Mutating an antibody Fv against a Curtobacterium DUF3263 protein

The target was a DUF3263 domain-containing protein from Curtobacterium, and the sequence used may be just one domain of it. The site was mostly helical, with one stretch running from S15 to A26, another from A37 to F42, and then the loop residues G43 and Y44 leading on to R48.

Target sequence: MGTNFGTTQVPKLTSEARNLLEFESAQPRNDRRKEAAIRDTFGYSWVRYQQKLHALVTTQAAVAAYPMVCARVQRISGRNGLRQSVAS

Starting Fv: VH: QVQLQQSDAELVKPGASVKISCKASGYDFTKRIMHWAKQKPEQGLEWIGYIYLLPNSIKYNEKFKGKATLTADKSSSTAYMQLNSLTSEDSAVYFCKRGAYRHWGQGTTLTVSS VL: DIQMTQSPASLSVSVGETVTITCRASENIYDYLAWYQQKQGKSPQLLVYAASKLADGVPSRFSGSGSGTQYSLKINSLQSEDFGSYYCQHSYNELITFGGGTRLEIK

Predicted complex (target, then binder):
Amino acid sequence: MGTNFGTTQVPKLTSEARNLLEFESAQPRNDRRKEAAIRDTFGYSWVRYQQKLHALVTTQAAVAAYPMVCARVQRISGRNGLRQSVAS
Amino acid sequence: QVQLQQSDAELVKPGASVKISCKASGYDFTKRIMHWAKQKPEQGLEWIGYIYLLPNSIKYNEKFKGKATLTADKSSSTAYMQLNSLTSEDSAVYFCKRGAYRHWGQGTTLTVSS
Amino acid sequence: DIQMTQSPASLSVSVGETVTITCRASENIYDYLAWYQQKQGKSPQLLVYAASKLADGVPSRFSGSGSGTQYSLKINSLQSEDFGSYYCQHSYNELITFGGGTRLEIK
């Protein structure tokens, strides 16, 4: 770490990660149409897509490249948890 | 209805290039992955790669890098695959395929004849 | 790269028999597996997706099973229209790999 002061390399997003973040950006509403689109596009179940997305949005590479999408995904997850708390 | 209409069969000479088209209808062309596959006579299917316009993402099977070039035209909802430096090993039926499972084009037969 | 090994490569069977075709992945593909039937000169047609879900319009004599790295397509009570080629396909992480295919011939 301390011995390499040249160009700092930001970890590169894989094509899968970029595809997921762009898909999420273009279709942010979590509904049945999105679930069908995820299955048609990627072959993933809803649960698998959400697991991949939430693991991704906290990574340095994703936040550096897609800060607004990552912030929104985190905020919506917190708001969903808050809504459940309020409704009870 | 999703439909994928591919261009007509091609007969070409070795060393030439060919561009095969796949015109999509019935969905938003930019929002689904378009895959391409090769099938030699009486042989299995090989994945060539995909183009995904939403993120401007293109990926190739390593075997086909340099052989195949994938492009698309949003305004005509058409995906293209160009094959270069053709040899008899490139004689095959080529398919476009939308997304993970269901939708295939009808196939385009390429014959490379010396 | 994920490799798909499909067996058998060919079968010669009679109408009414039960057939099982297998597909083995080199690593876990999490049930992101499809089975296709292909008649000569035609494009592949989906039979099964997500390892076990039957596509619309496919006869119930077809079924898919398996998980992890081992998957099977079963055809109960084979009909004459079932001859042709069968392929497995994985679609994990947007990568597609096909099995080598199984040619099903009527004896």

All structures here were predicted, and the binding changes came from a computational model's assessment of those interfaces, not from measurement. Numbering is sequential along each chain. Antibody residues carry VH or VL, and unprefixed residues are the target's.

In the starting model, VH CDR-H2 lay against N19 and E22, CDR-H1 and CDR-H3 met the region around D40, and VL reached E16, Y44 and R48. Each mutant was compared with the working design, the best so far.

VH Y101L, in CDR-H3, was predicted to bind about as well as the starting design. The tyrosine had rested on G43, whereas leucine lay against R39, and VH A100 gained a backbone hydrogen bond to T41. A few contacts elsewhere dropped away, so the exchange seems to have evened out. The tyrosine stayed.

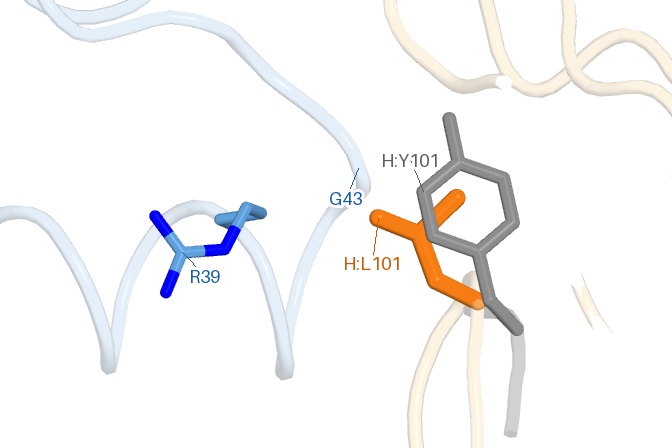
VH Y101L beside R39 and G43, with the old side chain in gray, the new one in orange and target residues in blue. Only one of the repeated predictions is pictured each time, with dashes for its possible hydrogen bonds; some don't hold up in repeat predictions, and the text doesn't count them.

VH P55L, in CDR-H2, was predicted to bind far worse. Proline had packed against N19 and E22 while its backbone hydrogen-bonded to R18. The leucine could not be placed with confidence, so there were no new contacts to interpret, though losing proline's rigid ring may have unsettled the loop.

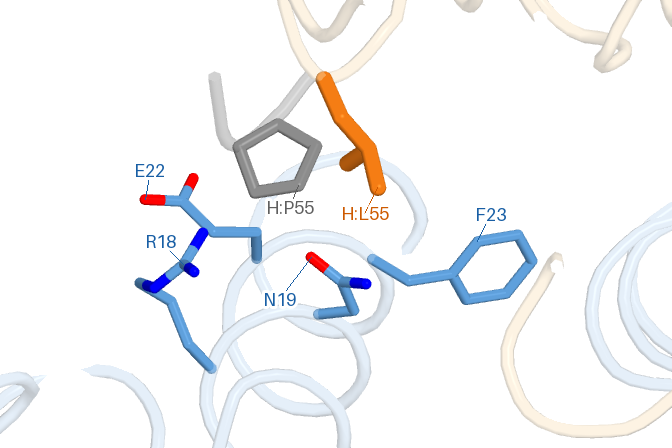
VH P55L with R18, N19, E22 and F23.

With VH Y52F, also in CDR-H2, predicted binding was again far worse. Phenylalanine kept the packing on N19 and F42 but no longer reached T41. The mutation removed only a hydroxyl, which had no modelled hydrogen bond to the target, and the T41 contact had also vanished harmlessly in VH Y101L. The contacts therefore did not explain the size of the drop.

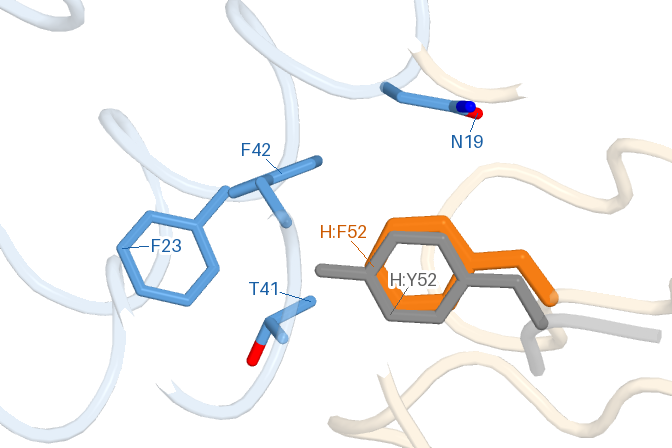
VH Y52F among N19, F23, T41 and F42.

The CDR-L3 mutant VL N93M was predicted to bind worse. Asparagine had packed on E16 and hydrogen-bonded to Y44 and K52. Methionine touched all three but made neither bond, and VH R32 lost its packing on D40 and T41. A small amide probably suited this polar, charged patch better than a greasy chain.

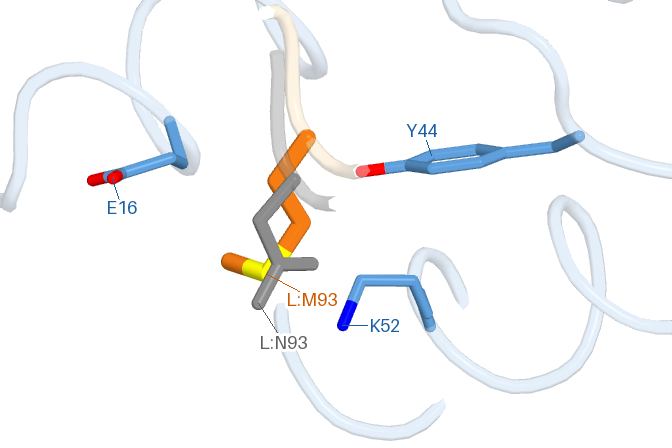
VL N93M with E16, Y44 and K52.

VH S57T, in CDR-H2, was predicted to bind better and became the working design. Threonine kept serine's hydrogen bond to N19 and added packing against R18, plausibly because it offers the same hydroxyl with an extra methyl group. Nearby, VL E94 gained hydrogen bonds to S15 and the E16 backbone, while VL N93 lost its packing on E16 and its bond to Y44.

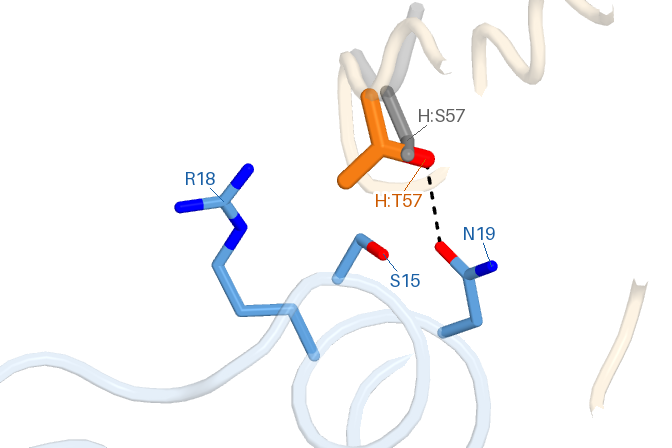
VH S57T next to S15, R18 and N19.

On that background, VH R32Y in CDR-H1 was predicted to bind far worse. In the working design the arginine lay against A37 and T41, and tyrosine lay against D40 and T41 instead. That modest shift hardly accounted for the result, but a broad, rigid ring may have been hard to fit against this helix.

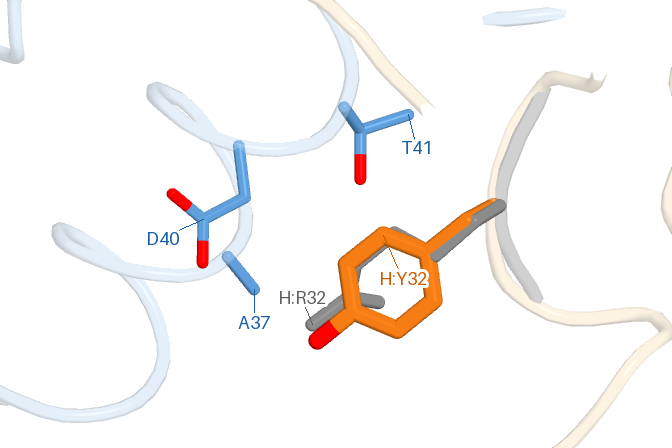
VH R32Y against A37, D40 and T41.

Predicted binding was worse for VH N56D, in CDR-H2. Both asparagine and aspartate only grazed R18, so the contacts offered no explanation. The new negative charge formed no salt bridge with that arginine.

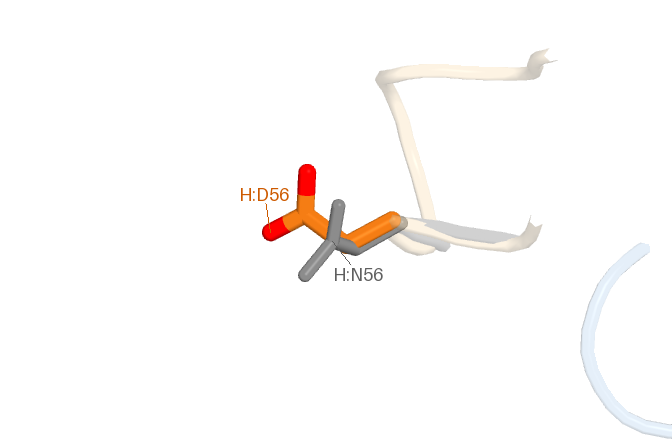
VH N56D, with no target residue near enough to be drawn.

VH K31R, in CDR-H1, was predicted to bind better and was carried forward alongside VH S57T. Lysine had only brushed T41, whereas arginine hydrogen-bonded to the backbone of A26, and VH A100 picked up packing on F42. Since the charge was unchanged, the gain likely came from the guanidinium group's longer reach and extra hydrogen-bond donors.

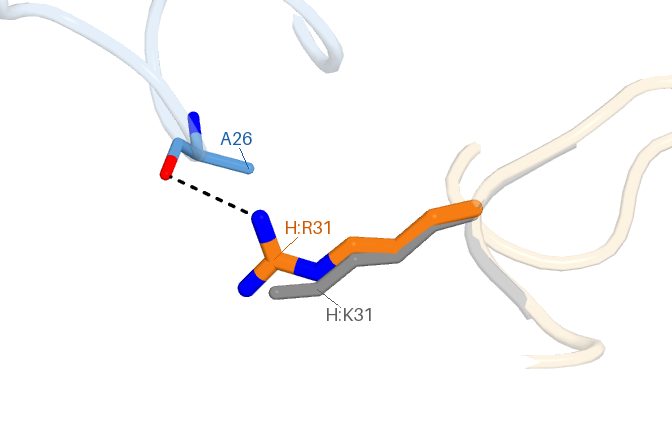
VH K31R and A26.

Tried on this working design, VH Y101L left predicted binding essentially unchanged and was not kept. By now the tyrosine packed on R39 and G43 and hydrogen-bonded to the G43 backbone, while leucine retained only the R39 contact. VL Y32 gained a contact with S45, and VL E94 lost its bond to N19. The tyrosine's hold on G43 appeared dispensable.

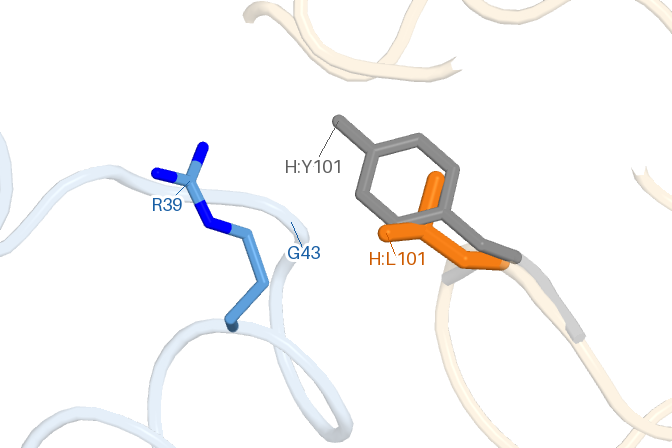
VH Y101L near R39 and G43.

The CDR-L1 mutant VL Y32E was predicted to bind better, and the mutation joined the working design. Tyrosine had packed on Y44 and R48. Glutamate still lay against Y44 but formed a salt bridge with R48, and this charge pairing was the likeliest source of the gain. VH R32 also acquired a hydrogen bond to T41, and VL N93 a backbone one to Y44. The improvement came even though VL E94 lost its bond to N19 and sat close to the like-charged E16.

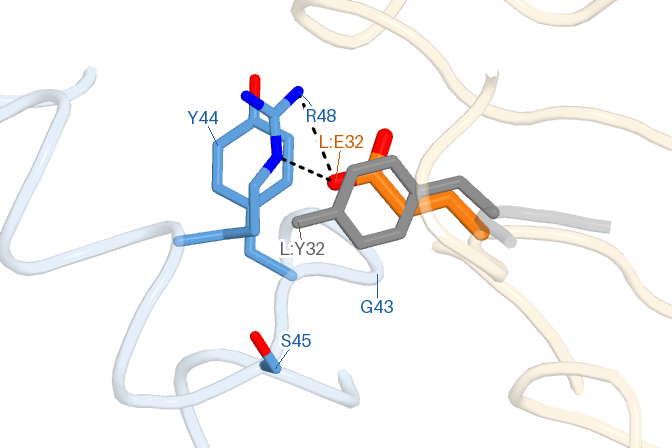
VL Y32E with G43, Y44, S45 and R48.

VH P55I was predicted to bind far worse than that design. Where proline packed on N19 and E22, isoleucine met R18 and E22. The neighbouring VH T57 traded its packing on R18 for N19, and VH R32 lost its bond to T41. The bulkier, branched residue seemed to change how CDR-H2 sat on the helix.

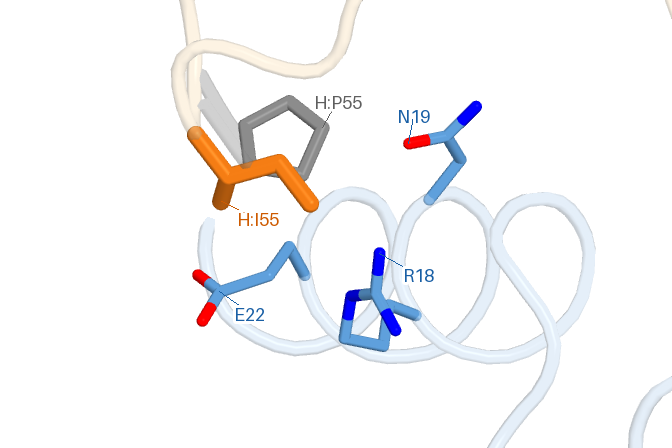
VH P55I against R18, N19 and E22.

VH P55L, on the same background, was also predicted to bind far worse. This time leucine could be placed, against E22 and F23 and away from N19. VH Y52 and VH L54 found new contacts, but VH R32 and VH I33 both let go of T41. Neither hydrophobic replacement had preserved proline's contact with N19, which suggested that its compact shape and constrained backbone were what counted.

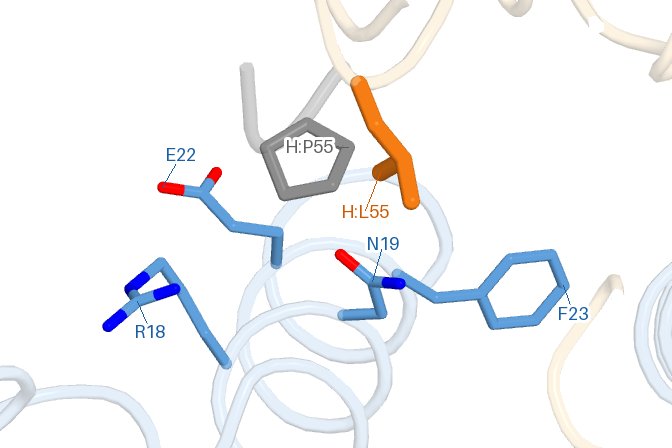
VH P55L alongside R18, N19, E22 and F23.

For VL E94H, in CDR-L3, predicted binding was about the same, and the glutamate stayed. Histidine removed the like-charge pairing with E16, packed on E16, N19, L20, F42 and Y44, and hydrogen-bonded to N19 and Y44, while VL N93 lost its backbone bond to Y44. The contacts looked richer and did not explain the lack of gain. Burying a polar ring may have cost as much as it returned.

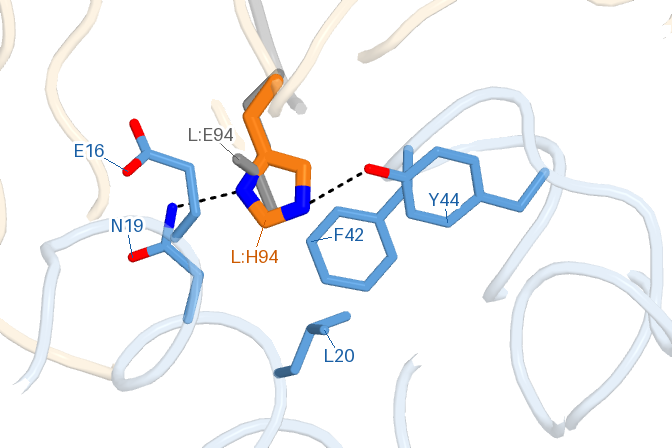
VL E94H among E16, N19, L20, F42 and Y44.

VH Y50I, in CDR-H2, was predicted to bind worse. Tyrosine had hydrogen-bonded to N19, but isoleucine, shorter and without a hydroxyl, made no lasting contact with the target. VH T57 also lost its packing on S15 and R18, so the ring may have been supporting that neighbour as well as reaching N19.

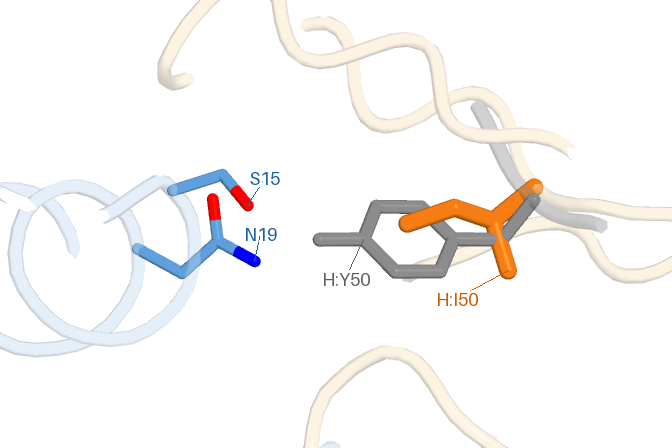
VH Y50I with S15 and N19.

VH R32V made no real difference to predicted binding and was not adopted. In this working design the arginine packed on A37 and T41, formed a salt bridge with D40 and hydrogen-bonded to T41. Valine kept only the T41 packing, though new contacts to T41 from the VH R31 backbone and from VH Y52 may have compensated. With valine tolerated, the earlier drop with tyrosine looked more like a problem of shape than of lost charge.

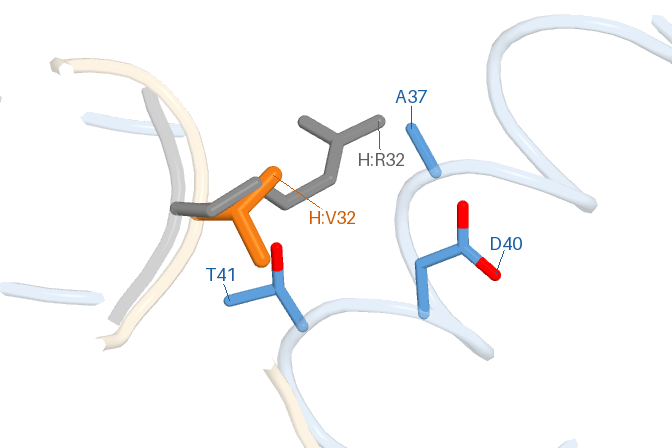
VH R32V by A37, D40 and T41.

The best design overall carried VH K31R/S57T and VL Y32E. It had a confidently modelled interface and was predicted to bind far better than the starting Fv.

Final Fv: VH: QVQLQQSDAELVKPGASVKISCKASGYDFTRRIMHWAKQKPEQGLEWIGYIYLLPNTIKYNEKFKGKATLTADKSSSTAYMQLNSLTSEDSAVYFCKRGAYRHWGQGTTLTVSS VL: DIQMTQSPASLSVSVGETVTITCRASENIYDELAWYQQKQGKSPQLLVYAASKLADGVPSRFSGSGSGTQYSLKINSLQSEDFGSYYCQHSYNELITFGGGTRLEIK

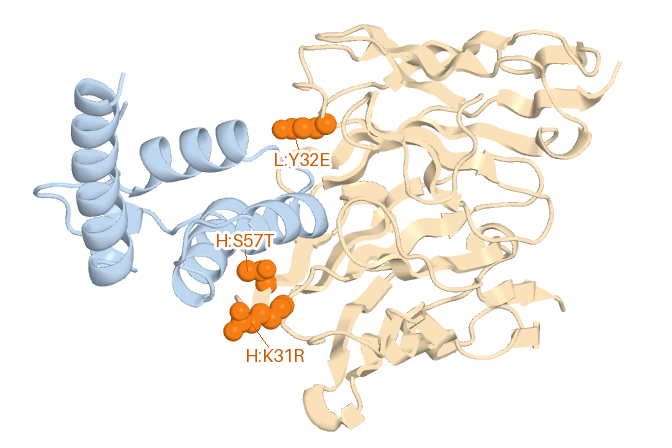
The whole final complex, with the target in pale blue, the Fv in pale orange and the side chains that differ from the start as orange spheres.

For this target, the predictions favored a closely fitted CDR-H2 around N19: tyrosine at VH 50 to hydrogen-bond to it, tyrosine at VH 52 to pack on it and F42, proline at VH 55 against it and E22, and threonine at VH 57 to combine a hydrogen bond with packing on R18. They also favored arginine at VH 31 reaching the A26 backbone, glutamate at VL 32 pairing with R48, and asparagine at VL 93 beside E16 and Y44. VH I33, L54, R98 and A100 held contacts too, but were never varied.

There was some freedom at VH 101 (tyrosine or leucine), VL 94 (glutamate or histidine) and VH 32 (arginine or valine), and extra contacts alone did not ensure better predicted binding. The predictions argued most strongly against replacing VH P55 with a larger aliphatic residue, removing the VH Y52 hydroxyl or putting tyrosine at VH 32, and also against isoleucine at VH 50, aspartate at VH 56 and methionine at VL 93.